# Computational design of a minibinder against bS6

Target: small ribosomal subunit protein bS6 from an unclassified candidate division Zixibacteria bacterium

Target sequence: MRTYELTFILNPNLDEETVSAEIKKIEDQIKSLNGKVLEIQPLGLRSLTYEIKKHRQGNYITIYYEAEPGVSTQIENTMKLNESILRFLTIVLRPSEYTRKEKEEKETPQPESSE

Starting binder sequence: GEEELREQLEELEGILRELKRLKRRLEEAPDSDEYRSTAENAILFVEDRRDDLREALRSGDFDAGFEKLKEIVEFARRAFRKIKRRAEEFLEAQ

The two are predicted to dock like this:
């Protein structure tokens, strides 16, 4: 199992329902390849200096997921064929580079706590 | 400000040079496809941001989307650090 940080840029003209559907497709593909989605961060629209696939803005989304080596390549191959995706970048993370899980109650980092 | 954008441009150009050097080293390494693909896509990403900064400086329009541009440059900087670390670890294991 490896942890991946996938950032991709969607066509800025997609409505919210379509954006959600595109994210869902990627989630479902990760799961169908026995991966696990850890977190999704919609980063929002950003300006582009010049047209990428005829667009001056892009909607940035980051997905953190765990999967076996090689799964990221399959996800990327699908993304290459998707006209709604303007750019993408996958980074393999060290385990320590993604640790924001709330599933266990180790020592809380908060020094003060309300009763 | 114009001065901040020029500093960011110099930083992105430095990052771009390092990414291109990493890509060349990875091209010579066996079984490097995943790392080469990351470097290639990162180069495109950083070039887009460099061109964004060049346009802002050329036009003199420092107000349009300045905060968003700063966020994007910071994202590129963080991504570069991760890519460099992973690529260098891979190359050292060769």
């Amino acid at each position: 199992m490896r942890t991946y940080e996938l950032t991709f840029i969607l066509n800025p003209n997609l409505d919210e329902e379509t954006v959600s559907a595109e994210i869902k497709k990627i989630e479902d593909q990760i799961k169908s390849l026995n991966g696990k989605v850890l977190e999704i961060q919609p980063l929002g629209l950003r300006s582009l200096t010049y047209e990428i696939k005829k667009h001056r803005q892009g909607n940035y989304i980051t997905i953190y997921y765990e999967a076996e080596p090689g799964v990221s390549t399959q996800i990327e191959n699908t993304m290459k064929l998707n006209e709604s995706i303007l750019r993408f970048l996958t980074i393999v993370l060290r385990p320590s580079e993604y640790t924001r899980k709330e599933k266990e109650e180790k020592e809380t980092p908060q020094p003060e706590s309300s009763e | 400000g114009e001065e901040e954008l020029r500093e960011q441009l110099e930083e992105l150009e430095g990052i771009l040079r390092e990414l291109k050097r990493l890509k060349r080293r990875l091209e010579e390494a066996p079984d490097s496809d995943e790392y080469r693909s990351t470097a290639e896509n990162a180069i495109l990403f950083v070039e887009d941001r460099r061109d964004d900064l060049r346009e802002a400086l050329r036009s003199g329009d420092f107000d349009a989307g300045f905060e968003k541009l700063k966020e994007i440059v910071e994202f590129a900087r963080r991504a570069f650090r991760k890519i460099k670390r992973r690529a260098e670890e891979f190359l050292e294991a060769q």

Both the structures and the verdicts on binding below come from computation; no experiment has confirmed that any change moves binding in the direction stated.

## 1. Glu89Gly

The first design changes binder Glu89, on helix 3, to glycine. The change is predicted to be strongly deleterious, so the starting design remains the running best. Glu89 forms a salt bridge with target Arg94. Glycine has no side chain with which to replace it, and the model no longer places the binder with confidence. The likely reason is the lost negative charge opposite a target arginine.

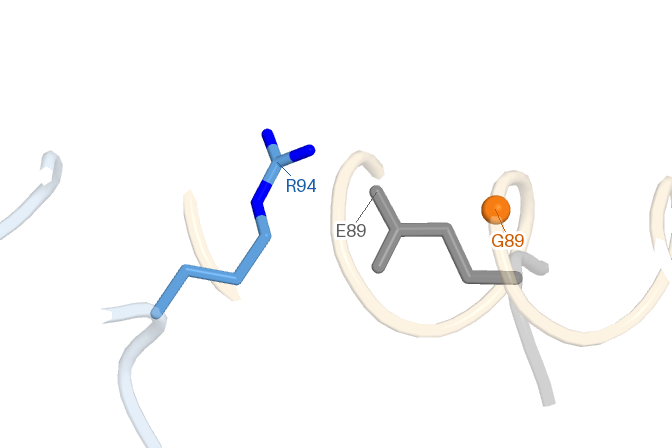
Close-up of Glu89Gly, with the old side chain in gray, the new one in orange and target Arg94 in blue. The close-ups each come from a single predicted structure, whose polar contacts are dashed; the description keeps to bonds found in a majority of the models.

## 2. Glu55Ala

Here Glu55, near the end of binder helix 2, becomes alanine. Computed binding goes up, and Glu55Ala is carried forward in the new running best. Neither side chain holds a steady contact with the target, so the benefit cannot be read from position 55 itself. The modelled pose shifts: binder Tyr35 now packs against target Val92, while binder Ile72 gives up its packing on target Arg46. Whether that exchange accounts for the gain is unclear.

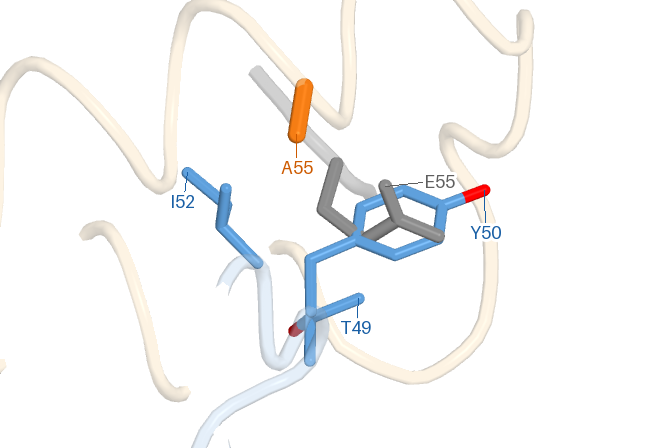
Close-up of Glu55Ala, with target Thr49, Tyr50 and Ile52 drawn.

## 3. Phe45Met

This design replaces Phe45, on binder helix 2, with methionine. The change is predicted to be very harmful and is dropped. In the running best, the phenylalanine ring packs on target Ile9, a nonpolar strand residue. Methionine is also nonpolar, but it is flexible and lacks the ring, and the model finds no reliable placement for the resulting binder. This suggests that the aromatic ring matters here, beyond simply being greasy.

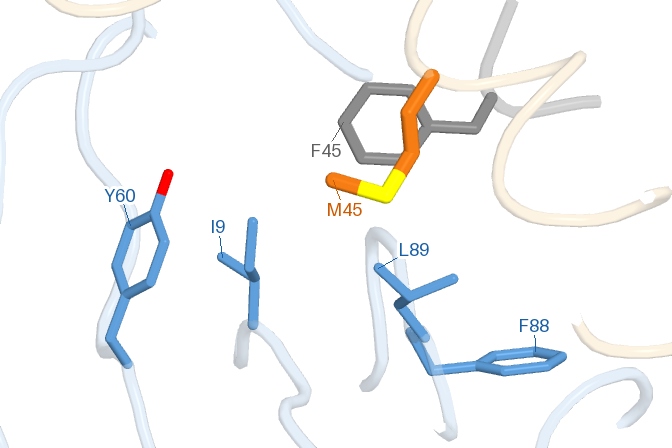
Close-up of Phe45Met, with target Ile9, Tyr60, Phe88 and Leu89 drawn.

## 4. Ala55Asp

Position 55 changes again, this time from the alanine of the running best to aspartate. Computed binding goes down, and Ala55 stays. The new acid only just reaches target Lys54, and although the charges are opposite, no salt bridge forms. Elsewhere, binder Lys68 gains packing on target Thr49. Those contacts do not explain the decline. Still, both acids modelled at this position, glutamate and aspartate, fare worse than alanine.

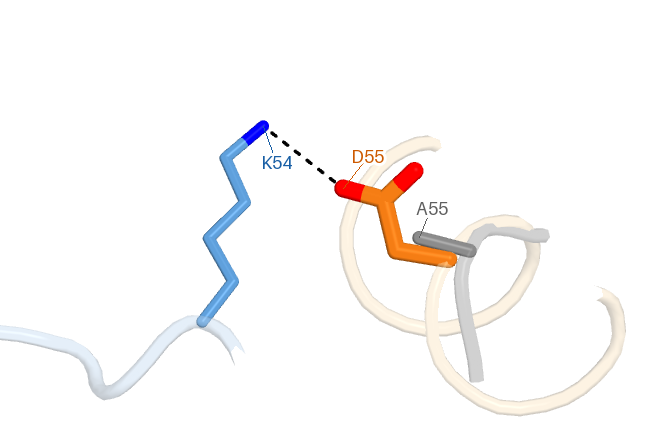
Close-up of Ala55Asp, with the old binder laid onto the new pose and target Lys54 drawn.

## 5. Arg85Tyr

Arg85, on binder helix 3, becomes tyrosine. This is predicted to diminish binding, and the running best is unchanged. Arg85 sits in a mixed setting: it packs on target Arg94 despite the like charge, and it forms a salt bridge with target Glu97. Tyrosine makes only slight contact with Arg94 and has no positive charge to offer Glu97. Binder Arg86 also loses its packing on target Leu93. The missing salt bridge is a plausible cause.

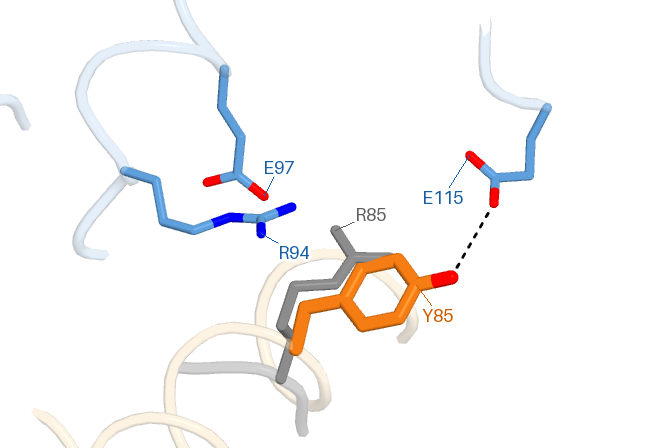
Close-up of Arg85Tyr, with target Arg94, Glu97 and Glu115 drawn.

## 6. Ala42Ile

In this design Ala42, on the target-facing side of binder helix 2, becomes isoleucine. Computed binding drops sharply, so alanine is kept. The small methyl group of Ala42 lies lightly against target Leu89. Isoleucine would bring more nonpolar surface to a nonpolar neighbor, yet the model loses confidence in how the binder sits. Probably there is too little room for the added bulk.

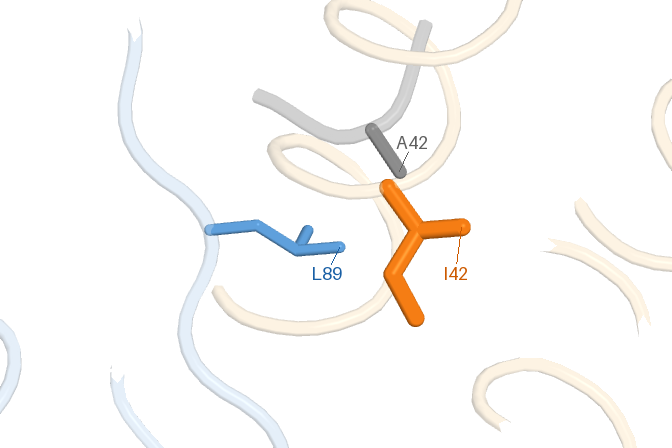
Close-up of Ala42Ile, with target Leu89 drawn.

## 7. Ser37Tyr

Ser37, on binder helix 2, is changed to tyrosine. The prediction is strongly deleterious, and the change is not kept. Serine is small and hydrogen-bonds to target Glu76. Tyrosine also carries a hydroxyl, but on a much larger side chain, and no trustworthy pose emerges. Size is the likeliest problem, since the ability to hydrogen-bond is not itself removed.

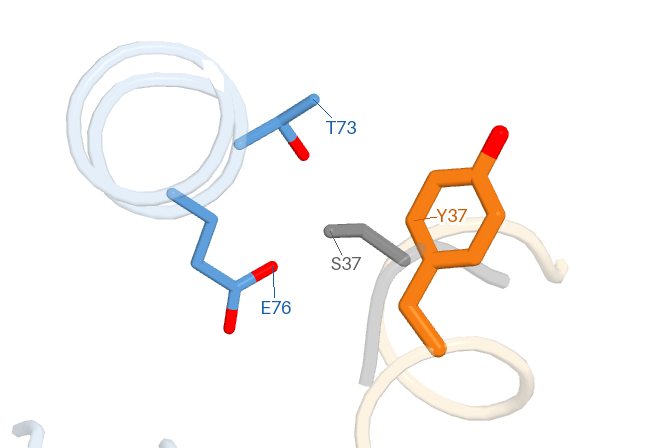
Close-up of Ser37Tyr, with target Thr73 and Glu76 drawn.

## 8. Ala79Met

Ala79, on binder helix 3, becomes methionine. The design is predicted to be harmful, leaving the running best as it was. Alanine lightly touches target Leu89 and Ile91; methionine packs properly on Leu89. That local gain comes with a shifted pose in which binder Phe75 no longer packs on target Thr7. The longer side chain may be pushing the helix away from its earlier position, so a better contact at one residue does not make a better interface.

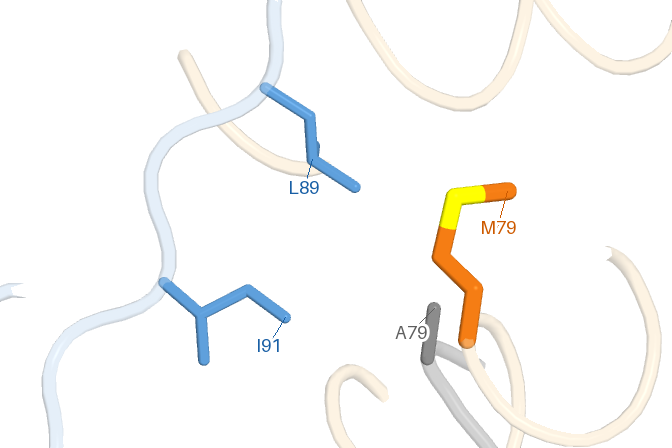
Close-up of Ala79Met, with target Leu89 and Ile91 drawn.

## 9. Glu89Gln

Position 89 returns, now with glutamine in place of glutamate. Computed binding again falls by a large margin, and Glu89 stays. Glutamine is close to glutamate in size and remains polar, but it is neutral, so it cannot form the salt bridge with target Arg94. The model cannot settle on a pose. Together with the glycine design, this points to the negative charge, rather than bulk alone, as what the position needs.

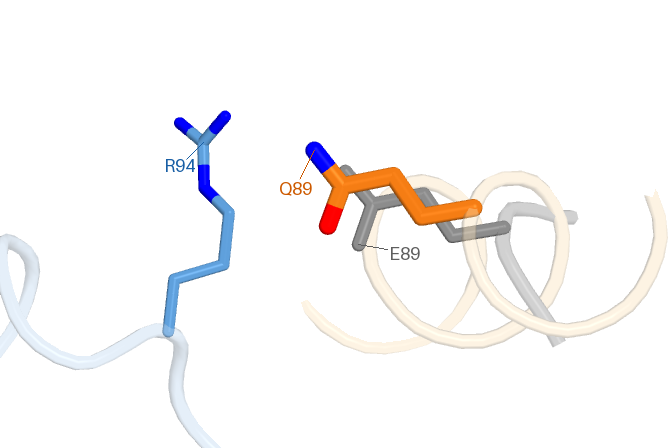
Close-up of Glu89Gln, with target Arg94 drawn.

## 10. Glu34Leu/Ala55Leu/Lys82Pro

Three changes arrive together: Glu34Leu and Ala55Leu on binder helix 2, and Lys82Pro on helix 3. The combination is predicted to be severely harmful, and none of it is carried forward. Glu34 forms a salt bridge with target Arg2 and hydrogen-bonds to Tyr4, Ser72 and the backbone of Gly70. Lys82 forms a salt bridge with target Glu5 and packs on Ile91. Ala55 has no steady contact. With no dependable pose, the blame cannot be divided, though losing two charged partners and putting proline within a helix are both plausible contributors.

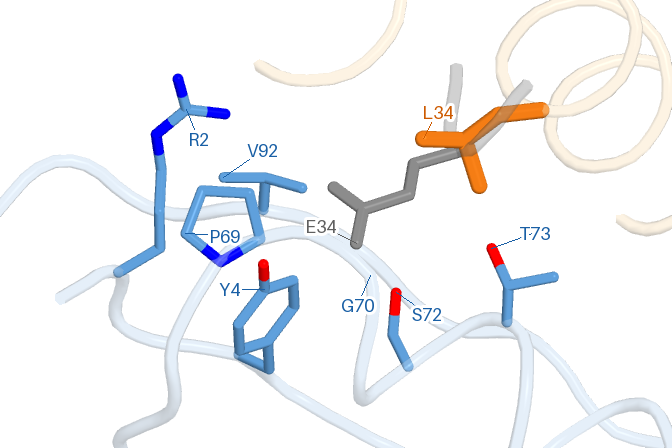
Close-up of Glu34Leu, with target Arg2, Tyr4, Pro69, Gly70, Ser72, Thr73 and Val92 drawn.

## 11. Ser37Pro/Asp52Glu/Ala79Leu

This design combines Ser37Pro and Asp52Glu on binder helix 2 with Ala79Leu on helix 3. Computed binding falls steeply, and the running best stands. Ser37 normally hydrogen-bonds to target Glu76, Asp52 has no steady target contact, and Ala79 lightly meets Leu89 and Ile91. The model offers no credible placement afterwards. Proline tends to disrupt helices and cannot supply serine's hydroxyl, so it is a reasonable suspect, but the three effects are not separated.

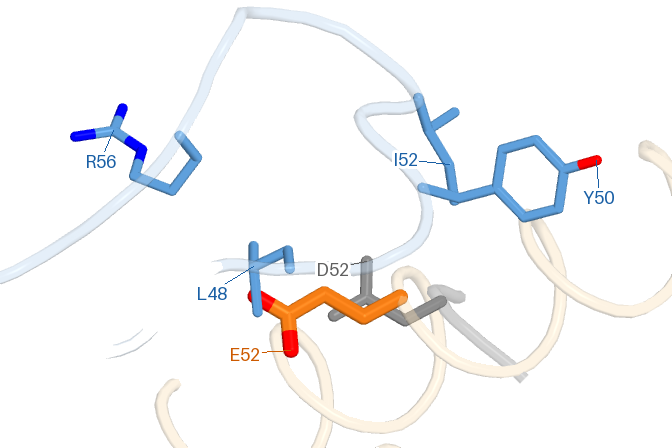
Close-up of Asp52Glu, with the variant laid onto the earlier design's pose and target Leu48, Tyr50, Ile52 and Arg56 drawn.

## 12. Ala42Met

Ala42 is now changed to methionine. This is predicted to be deleterious, though the drop is less severe than with isoleucine, and alanine remains. Methionine is unbranched and more flexible than isoleucine, but it is still much larger than the alanine that lightly touches target Leu89. Again the binding pose is uncertain. Both results fit a position with little space to spare.

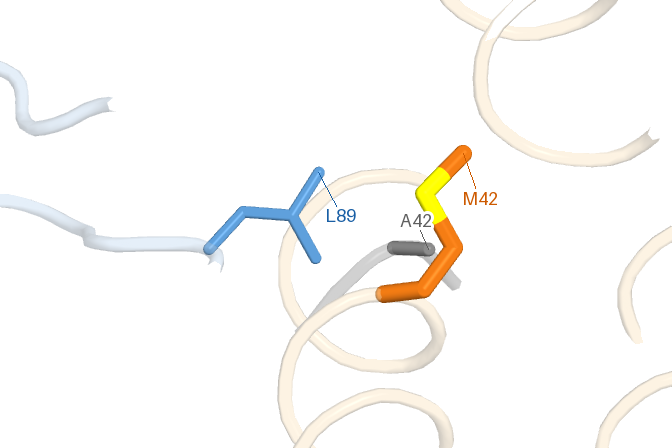
Close-up of Ala42Met, with target Leu89 drawn.

## 13. Lys82Leu

Lys82, on binder helix 3, becomes leucine, by itself this time. The change is predicted to boost binding greatly, and it joins Glu55Ala in the new running best. Lysine's salt bridge with target Glu5 disappears, but leucine keeps the packing on Ile91, and in the shifted pose binder Arg78 forms a salt bridge with Glu5 instead. Some contacts are lost: Glu34 with the backbone of Gly70, Tyr35 with Val92, and Arg86 with Leu93. A nonpolar side chain probably suits Ile91 better, while Glu5 still has a positive partner.

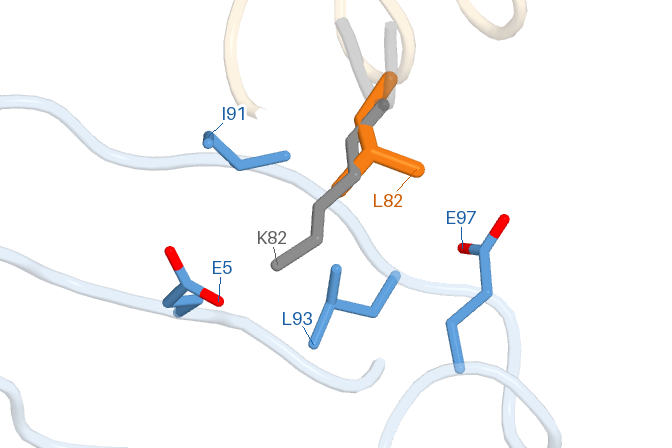
Close-up of Lys82Leu, with target Glu5, Ile91, Leu93 and Glu97 drawn.

## 14. Ala64Glu/Ile72Val/Ala79Gln

The changes here are Ala64Glu in a binder loop, and Ile72Val and Ala79Gln on helix 3. Computed binding goes down, and all three are dropped. Gln79 hydrogen-bonds to target Glu5 and packs on Leu89 and Ile91, more than Ala79 manages. Yet Glu64 keeps only a faint touch on Thr49, Val72 loses its light contact with Tyr60, and binder Phe45 stops packing on Tyr60. The weakened contacts around Tyr60 may outweigh the gains, but no single change can be held responsible.

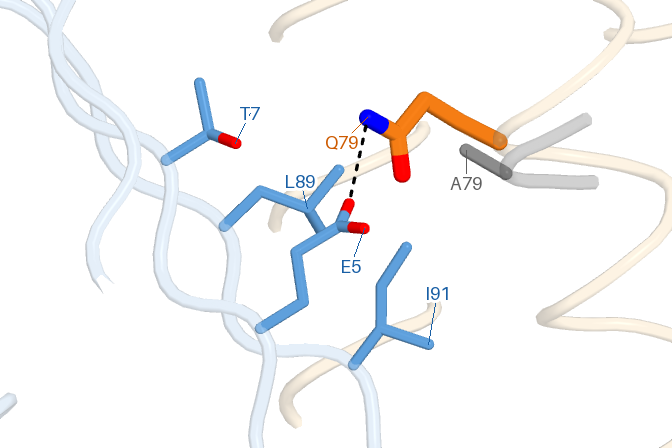
Close-up of Ala79Gln, with target Glu5, Thr7, Leu89 and Ile91 drawn.

## 15. Thr38Ser/Phe75Trp/Ala87Ser

Thr38Ser on binder helix 2 is joined by Phe75Trp and Ala87Ser on helix 3. The set is predicted to be beneficial, and all three enter the new running best. Ser38 keeps the hydrogen bond to the backbone of target Thr90, and position 87 has no steady contact before or after. Phe75 packs on Thr7, whereas Trp75 packs on Leu45 and Leu89. The larger aromatic surface against two leucines may help, but the gain belongs to the set, not demonstrably to tryptophan.

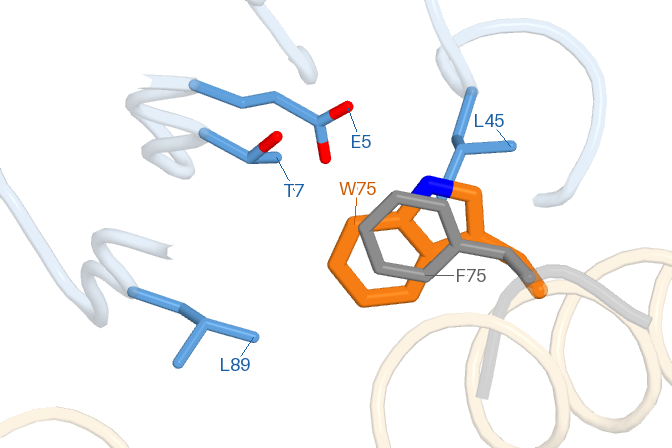
Close-up of Phe75Trp, with target Glu5, Thr7, Leu45 and Leu89 drawn.

## 16. Lys68Ala

Lys68, at the start of binder helix 3, is cut back to alanine. The change is predicted to be harmful, so lysine stays. The carbon chain of Lys68 packs on target Leu48; Ala68 just grazes Ser47. New contacts with Tyr50 appear, from Ala56 and from the backbone of Asp61, but Leu44 loses its packing on Arg87. Alanine is probably too short to cover Leu48.

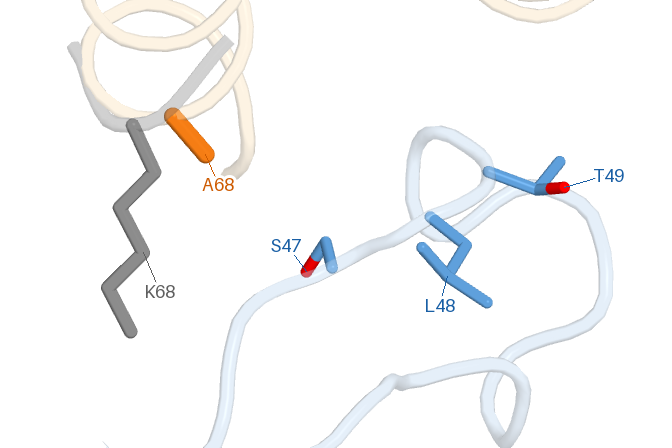
Close-up of Lys68Ala, with target Ser47, Leu48 and Thr49 drawn.

## 17. Leu22Ile/Phe66Tyr/Phe90Leu

This design changes Leu22 to isoleucine on binder helix 1, and Phe66 to tyrosine and Phe90 to leucine on helix 3. Computed binding goes down, and the running best is retained. None of these positions steadily touches the target in either version. Glu34 even gains packing on Gly70 and a hydrogen bond to the backbone of Val71. The contacts therefore do not explain the loss; an effect on the binder's own packing is possible but not shown.

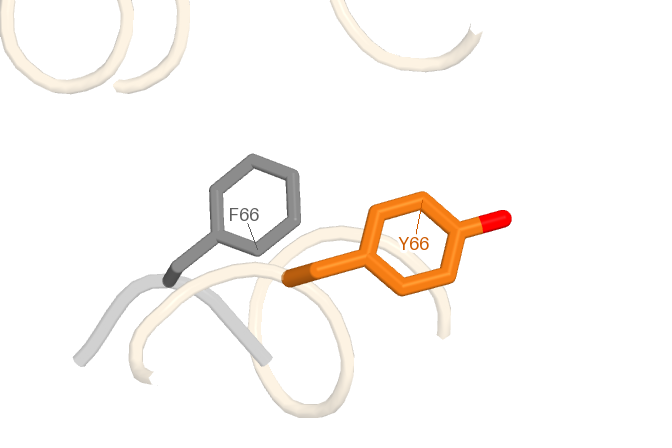
Close-up of Phe66Tyr, with no target residue close enough to be drawn.

## The overall best design

The overall best is the design reached with Thr38Ser/Phe75Trp/Ala87Ser, which also carries Glu55Ala and Lys82Leu. Its computed binding is far better than that of the start, and its modelled interface is confident.

Final binder sequence: GEEELREQLEELEGILRELKRLKRRLEEAPDSDEYRSSAENAILFVEDRRDDLRAALRSGDFDAGFEKLKEIVEWARRAFRLIKRRSEEFLEAQ

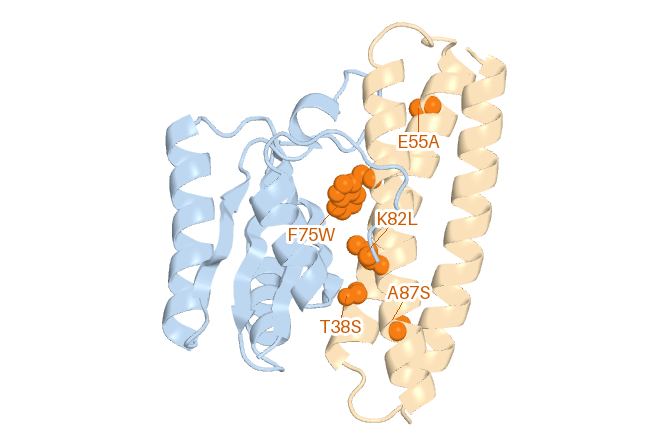
The whole final complex, with the target in pale blue, the binder in pale orange and the side chains that differ from the start as orange spheres.

## What this target wants from a binder

The predictions favor a binder that lays two helices across the nonpolar strand residues of bS6 and meets the charges around them with opposite ones. At position 89, they favor glutamate facing target Arg94; neither glycine nor neutral glutamine suffices. Arg85 is better than tyrosine near Glu97. Glu34, facing Arg2, looks valuable from its contacts, but was changed only within a combination.

For the nonpolar surface, the predictions favor phenylalanine at 45 against Ile9 and leucine at 82 near Ile91, with Arg78 available for Glu5. Tryptophan at 75 is promising against Leu45 and Leu89, though its effect is not isolated. Lys68 is worth keeping for its reach over Leu48.

Small residues are favored where the helices come close: alanine at 42, and serine at 37, where tyrosine fares badly. Alanine also looks best at 79, although only methionine was modelled there alone. At 55, alanine is preferred to either acid. Proline within the helices is best avoided as a precaution, since it appeared only in failing combinations. Finally, added contacts are not enough: several designs gain some and are still predicted to bind less well.